Target, a pectinesterase inhibitor domain-containing protein from Fabeae: MLKPLALLILFLSTIQPNNGENSLEKTCNQTPNKTLCIQYLESSPRSPNADVHEFALIMFNIMRDKATTTIIKIDKLLAGNNIRPGTREYKSLEICATIYKEIATSNARRALETLPAGDPEAAIDAANDVVRKANQCEDNFVGRISKDMRTPVSDDNKDMENVATISAAIAELLRRSS

Starting design, a 73-residue minibinder: MKLTKKEKKEKEKNKIANELTDIVVENAKNIVKFKYAAADTDDDEVKEEANKAFDDLEEQLLKIFKIIEKLEK

In silico complex, binder last:
Amino acid sequence: MLKPLALLILFLSTIQPNNGENSLEKTCNQTPNKTLCIQYLESSPRSPNADVHEFALIMFNIMRDKATTTIIKIDKLLAGNNIRPGTREYKSLEICATIYKEIATSNARRALETLPAGDPEAAIDAANDVVRKANQCEDNFVGRISKDMRTPVSDDNKDMENVATISAAIAELLRRSS
Amino acid sequence: MKLTKKEKKEKEKNKIANELTDIVVENAKNIVKFKYAAADTDDDEVKEEANKAFDDLEEQLLKIFKIIEKLEK
Repeated sequence: MLKPLALLILFLSTIQPNNGENSLEKTCNQTPNKTLCIQYLESSPRSPNADVHEFALIMFNIMRDKATTTIIKIDKLLAGNNIRPGTREYKSLEICATIYKEIATSNARRALETLPAGDPEAAIDAANDVVRKANQCEDNFVGRISKDMRTPVSDDNKDMENVATISAAIAELLRRSS
Repeated sequence: MKLTKKEKKEKEKNKIANELTDIVVENAKNIVKFKYAAADTDDDEVKEEANKAFDDLEEQLLKIFKIIEKLEK
């Protein structure tokens, strides 16, 4: 009786419980922004058991969701009392709404379809295009006016650029391993 | 076309999430249109009531968006 219990205790003490714990950190170390990568991926309940392929899917789901919330925010601004139709700011927000619709319904959707189909290069291209689109929305406001000018969506544009950059980096890991 | 059962379930969830996303995006645009159609009235009380109704509609869009997030989990 004592020997069987001692063998069970020895077996339990040799189990290494955290062997998969670094998969998220290993993936995020290979992105341009480890801290944001960890924050984004940890926001999903799928991440504790995810591989690199699922990390990429999580990032593109975040992209679609953030683009959709940005559209809702822009709708509130366009429907509000502070920004009037016919102004430059109103027209800039309309352009941004079109851009974010394309991010949600074209770029992110394409990536979410092509990653499971084994085409990470298409997902990389979609994410790189989102970086350009977020910058296009921001640049549409600032033009030649002072760098002190804030747009109503500057934080959203920066956040989307970060999401897209990390998404492209993770999808690149899939392309290289294939 | 060699999808596993898990991959088929994930594809179906993504299709539904895309359809709901399209509905949210289009209705956000329509709320703006309805607000400006209502703004043609010269009754300030009606304008205020319409603005409150549009705020409520935007809150409902956020609730629908939370359904999309739940599907993705």

The site was a largely helical surface, with Thr68, Ile71 and Ile72 at its centre. Arg46, Arg64 and Arg109 lay toward one end, and Asp75, Lys76 and the loop around Pro85 toward the other. The binder laid two helices along it.

All structures and changes in binding described here were computed, not measured. Each round was compared with the baseline, the best design up to that point.

## Round 1: D22E

Carrying D22E, the binder was predicted to engage the target far less readily. Asp22, on its first helix, had formed a salt bridge with target Arg109. Glutamate kept the charge and added one methylene, yet the variant could not be placed reliably, suggesting that reach mattered as well as charge.

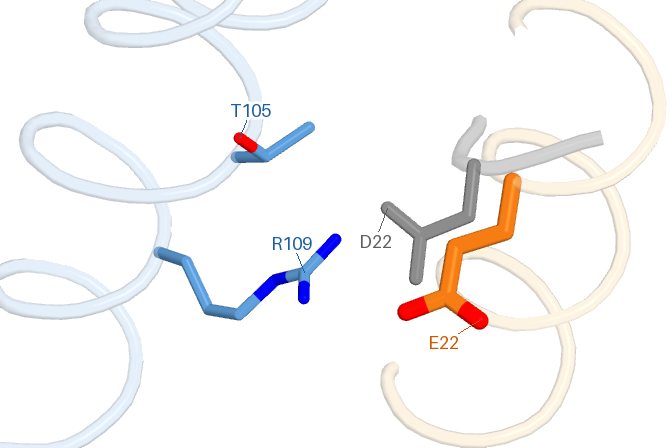
D22E laid onto the earlier pose, with the old side chain gray, the new one orange, and target Thr105 and Arg109 blue. The close-ups each come from a single predicted structure, whose polar contacts are dashed; only those that persist from model to model count as bonds in the text.

## Round 2: D22S

The replacement D22S brought a steep decline in predicted binding. Serine is short and polar but lacks the charge to pair with target Arg109, and again no dependable pose emerged. Asp22 stayed.

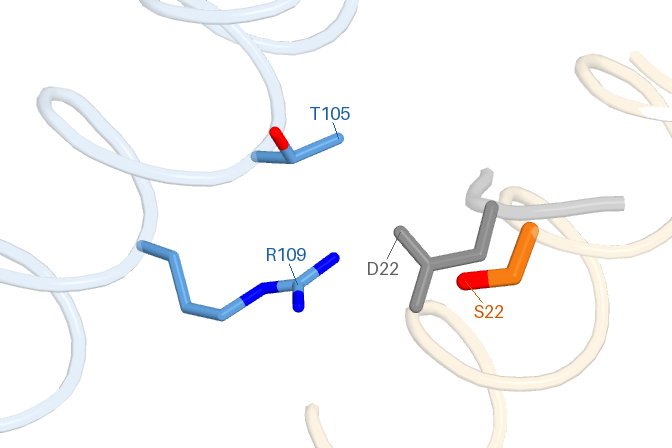
D22S laid onto the earlier pose, beside target Thr105 and Arg109.

## Round 3: A28S

The A28S complex was modelled as far tighter than the baseline. Binder Ala28 had rested against target Asp75, and serine made a hydrogen bond to it, as did neighbouring Lys29 through a backbone contact. The hydroxyl probably helped by giving the carboxylate a polar partner with little added bulk. Binder Lys35 lost its hydrogen bond to target Asn81. A28S was carried forward.

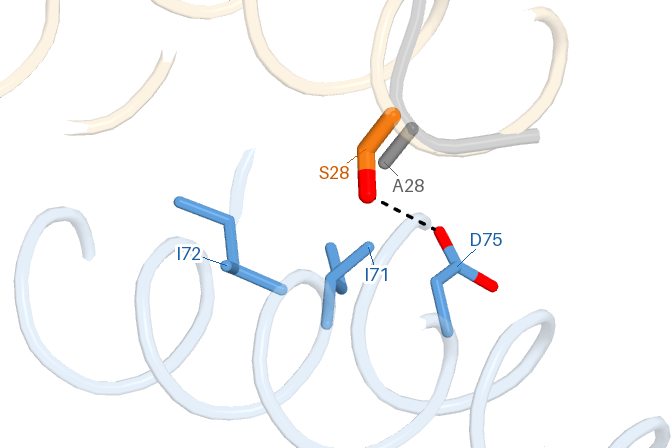
A28S beside target Ile71, Ile72 and Asp75.

## Round 4: K29E+E58Y+E72N

With K29E+E58Y+E72N, the binder was expected to bind about as before. Glu29 formed a salt bridge with target Lys101, and Tyr58, on the second helix, extended its position's contacts from target Lys76 to Asp75 and Ala79. Asn72, however, gave up the hold of Glu72 on target Arg46, Asn61 and Arg64. Gains and losses may have cancelled, and the baseline stood.

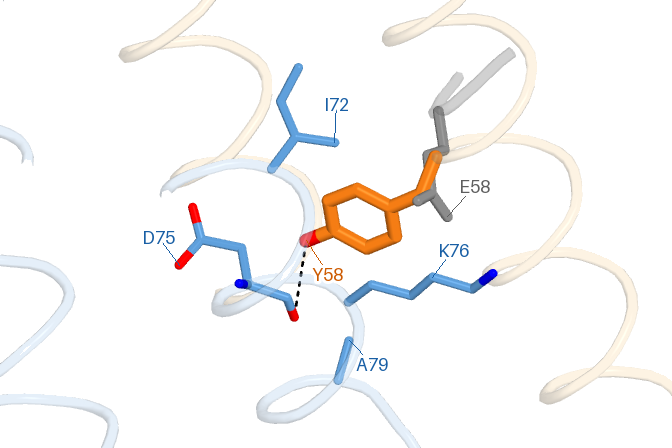
E58Y among target Ile72, Asp75, Lys76 and Ala79.

## Round 5: N18W+V32K+E72K

Introducing N18W+V32K+E72K caused a large fall in computed binding and left no trustworthy pose. Binder Asn18 had hydrogen-bonded to target Arg64 and Arg109, Val32 had touched target Asp75 and Ala79, and Glu72 had paired with Arg64. A bulky indole or a reversed charge near the arginines could have been responsible, but the effects could not be separated.

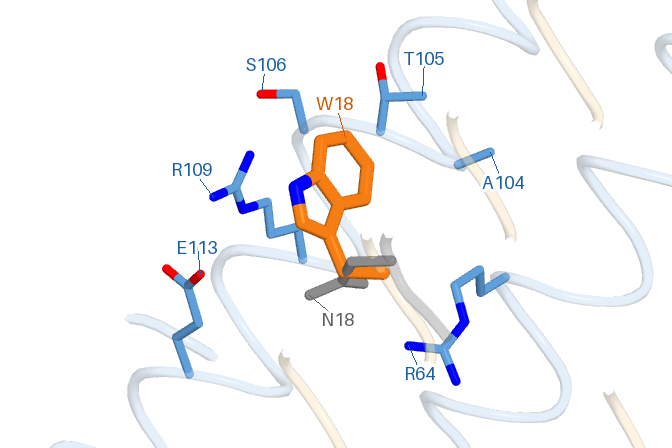
N18W with nearby target residues, including Arg64, Thr105 and Arg109.

## Round 6: V25L

The V25L variant was predicted to bind less tightly than the baseline. Binder Val25 had lain against target Ile71 and Lys101, whereas leucine met Thr68 and Ile71. Binder Thr21, Val24 and Lys29 also lost contacts, so the longer side chain may have disturbed the seating of the first helix.

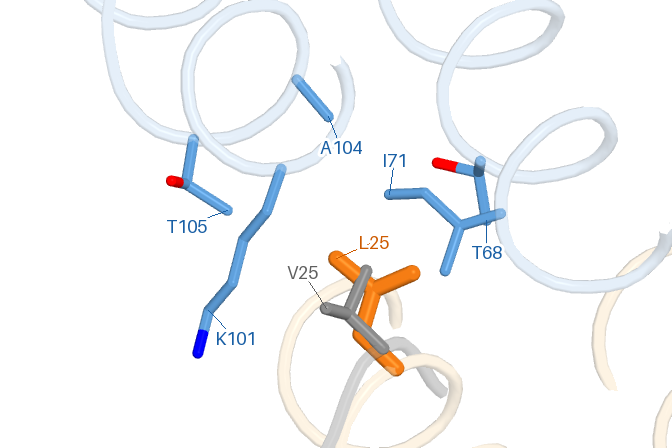
V25L with target residues including Thr68, Ile71 and Lys101.

## Round 7: L62E

Bearing L62E, the binder kept about the same predicted affinity. A hydrophobic contact with target Ile72 gave way to a salt bridge with target Lys76, apparently an even trade. The baseline still carried A28S alone.

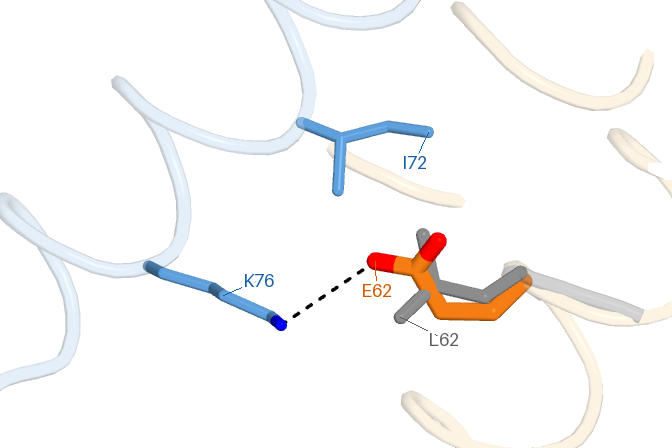
L62E beside target Ile72 and Lys76.

## Round 8: N18I+K35E+E69D

The combination N18I+K35E+E69D sharply reduced modelled binding, and the pose became uncertain. Isoleucine removed the binder amide that had bonded to target Arg64, while Glu35 reversed the charge of a lysine that had bonded to the backbone of target Ala79. Asp69 kept an acid at a position facing target Asp65. No single replacement could be blamed.

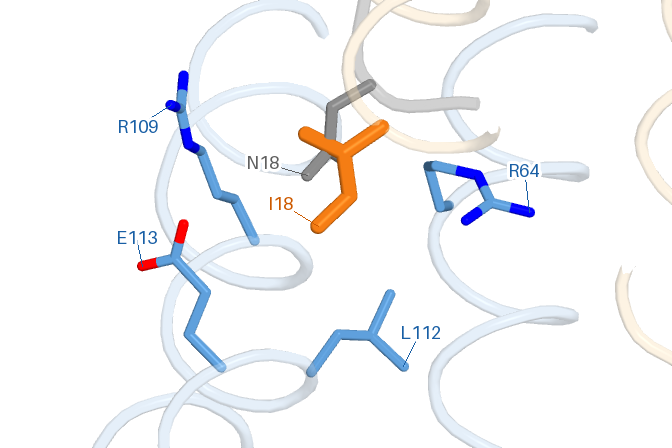
N18I with target Arg64, Arg109, Leu112 and Glu113.

## Round 9: N14H+L61Y+E72Y

The N14H+L61Y+E72Y complex was computed to be far weaker than the baseline, and the binder shifted. His14 and Tyr72 met target Pro116 and Leu112 respectively, where their predecessors had both engaged Arg64. Tyr61 kept its position's contact with target Ile72. Binder Glu10 also parted from target Arg46, and Asn18 from Arg64. The new nonpolar contacts seemed a poor exchange for this polar network.

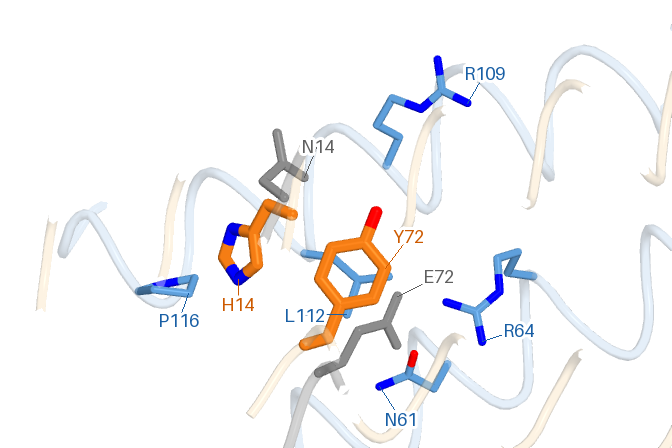
E72Y and N14H, with the old binder laid onto the new pose, near target Arg64, Leu112 and Pro116.

## Round 10: E58V+L61S+L62E

Given E58V+L61S+L62E, the binder was predicted to bind more readily. Val58 lay against target Asp75 and Lys76, Ser61 still touched target Ile72, and Glu62 paired with Lys76. Binder Ser28 gained a hydrogen bond to target Lys101, although some other first-helix contacts lapsed.

Removing an acid near target Asp75 may have eased repulsion, and smaller side chains may have let the helices settle. L62E alone had been neutral, which pointed to the other replacements or to their combination. All three entered the baseline.

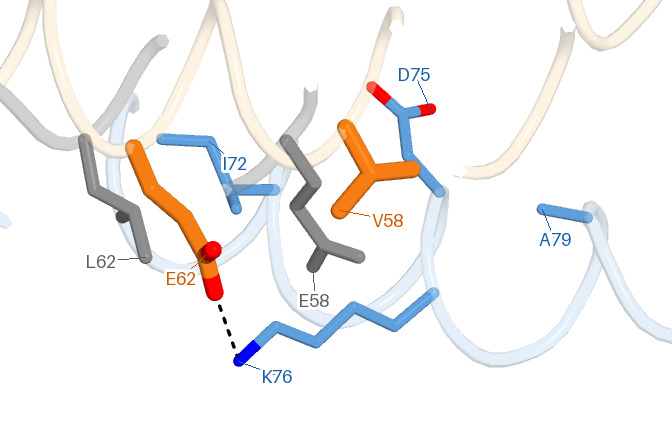
E58V and L62E with target Ile72, Asp75, Lys76 and Ala79.

## Round 11: F54A

The replacement F54A improved predicted binding. Binder Phe54 had leaned on target Ala79, which alanine scarcely reached. On the first helix, however, Lys35 now settled against Ala79, and Tyr36 gained packing and a backbone hydrogen bond at target Gly86. A few contacts disappeared, including that of binder Asn18 with target Arg64. Removing the ring plausibly let this end of the binder fit the loop more closely. F54A was kept.

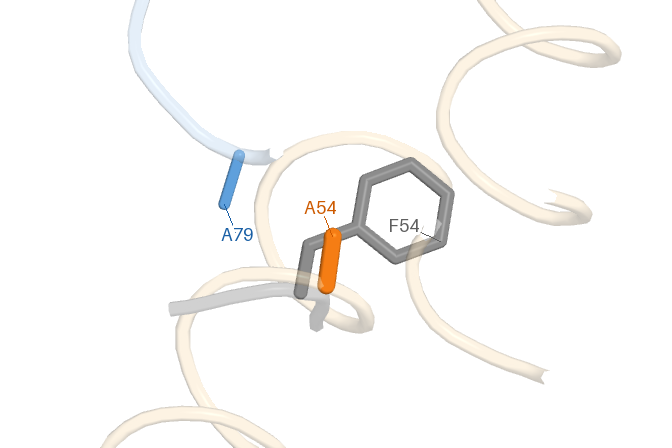
F54A opposite target Ala79.

## Round 12: I31L+E62R+F65Y

The I31L+E62R+F65Y complex was modelled as about as tight as the baseline, which stayed unchanged. Binder Leu31 added target Leu78 to its position's contacts, and Tyr65 covered target Asp65, Thr68 and Thr69 as phenylalanine had. Arg62 replaced the salt bridge to target Lys76 with a like charge, at a cost that was apparently small or offset.

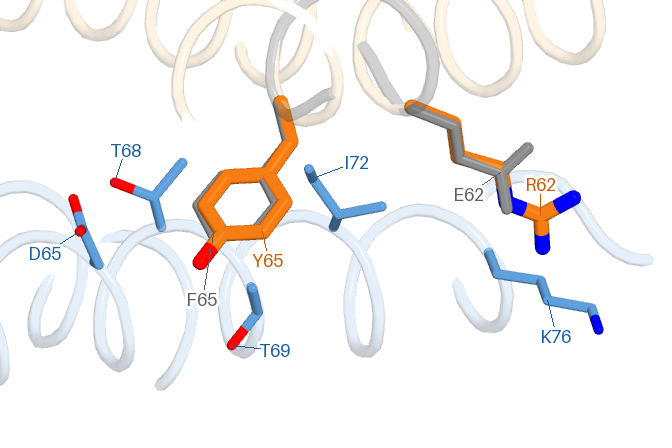
F65Y and E62R with target Asp65, Thr68, Thr69, Ile72 and Lys76.

## Round 13: N18Q+V24Y+K35E

With N18Q+V24Y+K35E, the binder was expected to bind far less readily. Gln18 hydrogen-bonded to target Arg64 and Ala104, and Tyr24 spread over target Thr68, Ile71 and Ile72. Yet binder Glu35 lost lysine's hydrogen bond to the backbone of target Ala79, and Tyr36 lost its bond to target Gly86. A carboxylate cannot donate to a backbone carbonyl, which made K35E a suspect here and in round 8, though both rounds also replaced Asn18.

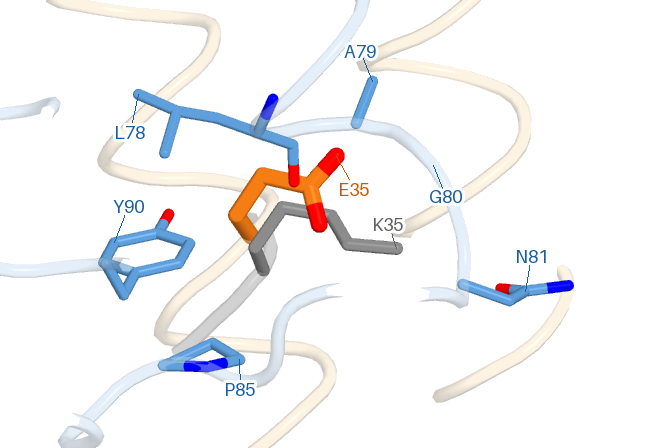
K35E near target residues including Leu78, Ala79, Gly80 and Asn81.

## Round 14: T21I+K29F+Y36I

Making T21I+K29F+Y36I left computed binding essentially unchanged. Binder Ile21 and Phe29 made fuller contact with target Arg64 and Lys101 respectively, whose long side chains offer nonpolar surface. Ile36 only grazed target Pro85, giving up tyrosine's contacts with Gly86, Tyr90 and Glu94. These effects may have balanced, and none of the replacements was kept.

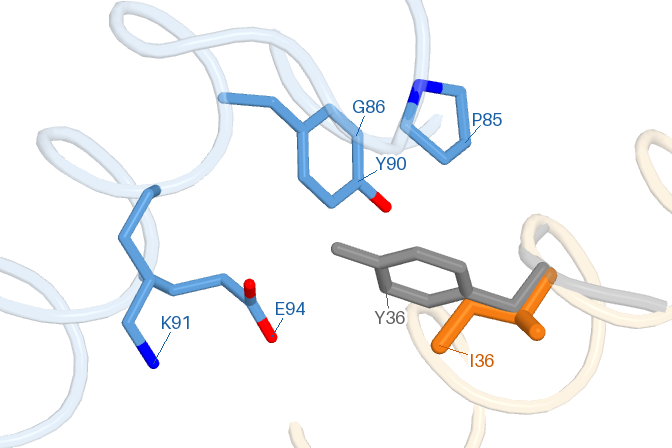
Y36I with target Pro85, Gly86, Tyr90, Lys91 and Glu94.

## Round 15: V25L

On the current baseline, V25L gave a complex of about equal predicted strength and was not adopted. Leucine touched target Lys101 as valine had, and binder Asn18 regained its bond to target Arg64. Some contacts that leucine had cost in round 6 were already absent, which may explain the different outcome.

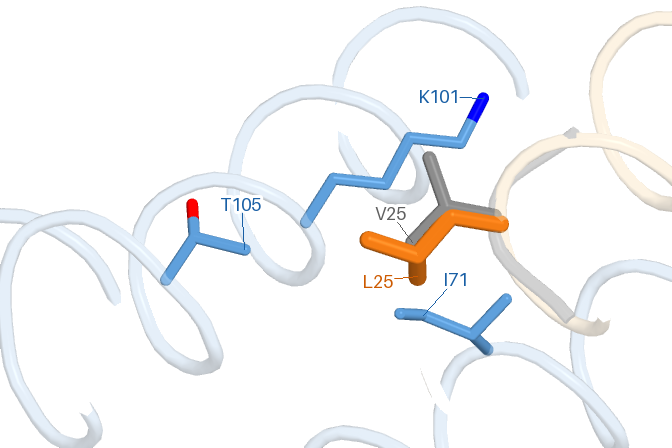
V25L beside target Ile71, Lys101 and Thr105.

## Round 16: E62G

The replacement E62G made no appreciable difference to predicted binding. Glycine lost the salt bridge with target Lys76 and hardly reached Ile72. Together with rounds 7 and 12, this suggested that the bridge contributed little. The baseline retained Glu62.

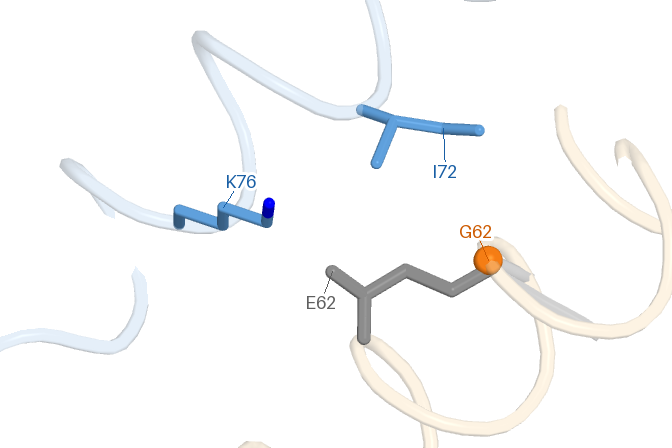
E62G beside target Ile72 and Lys76.

## The design and its interface

The best design came from round 11 and carried A28S+F54A+E58V+L61S+L62E. It had a confidently modelled interface and was predicted to bind far better than the start.

Its sequence: MKLTKKEKKEKEKNKIANELTDIVVENSKNIVKFKYAAADTDDDEVKEEANKAADDLVEQSEKIFKIIEKLEK

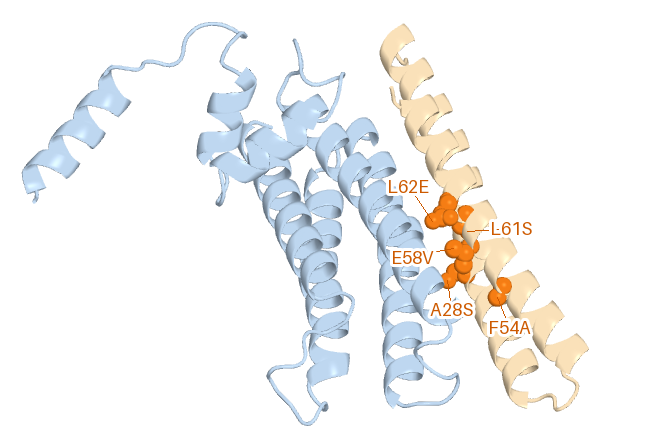
The whole final complex, with the target pale blue, the binder pale orange and the side chains that differ from the start as orange spheres.

The predictions favored a binder that met the target's arginines with acids and amides. The clearest case was binder Asp22 against Arg109, where neither glutamate nor serine served. Binder Glu10, Asn14, Asn18 and Glu72 completed this network, though none was tested alone. Mid-interface, the predictions favored a small hydroxyl, binder Ser28, between target Asp75 and Lys101. Binder Val24 and Phe65 covered the patch around target Thr68, while Lys35 and Tyr36 bonded to the target backbone toward the loop.

On the binder's second helix, the predictions preferred alanine to phenylalanine at 54 and, as part of a set, compact uncharged residues at 58 and 61. Position 62 was permissive, and leucine at 25 offered no advantage. Combinations that replaced binder Asn18, reversed the charge of Lys35 or put large rings near target Arg64 were disfavored, even when they made new contacts.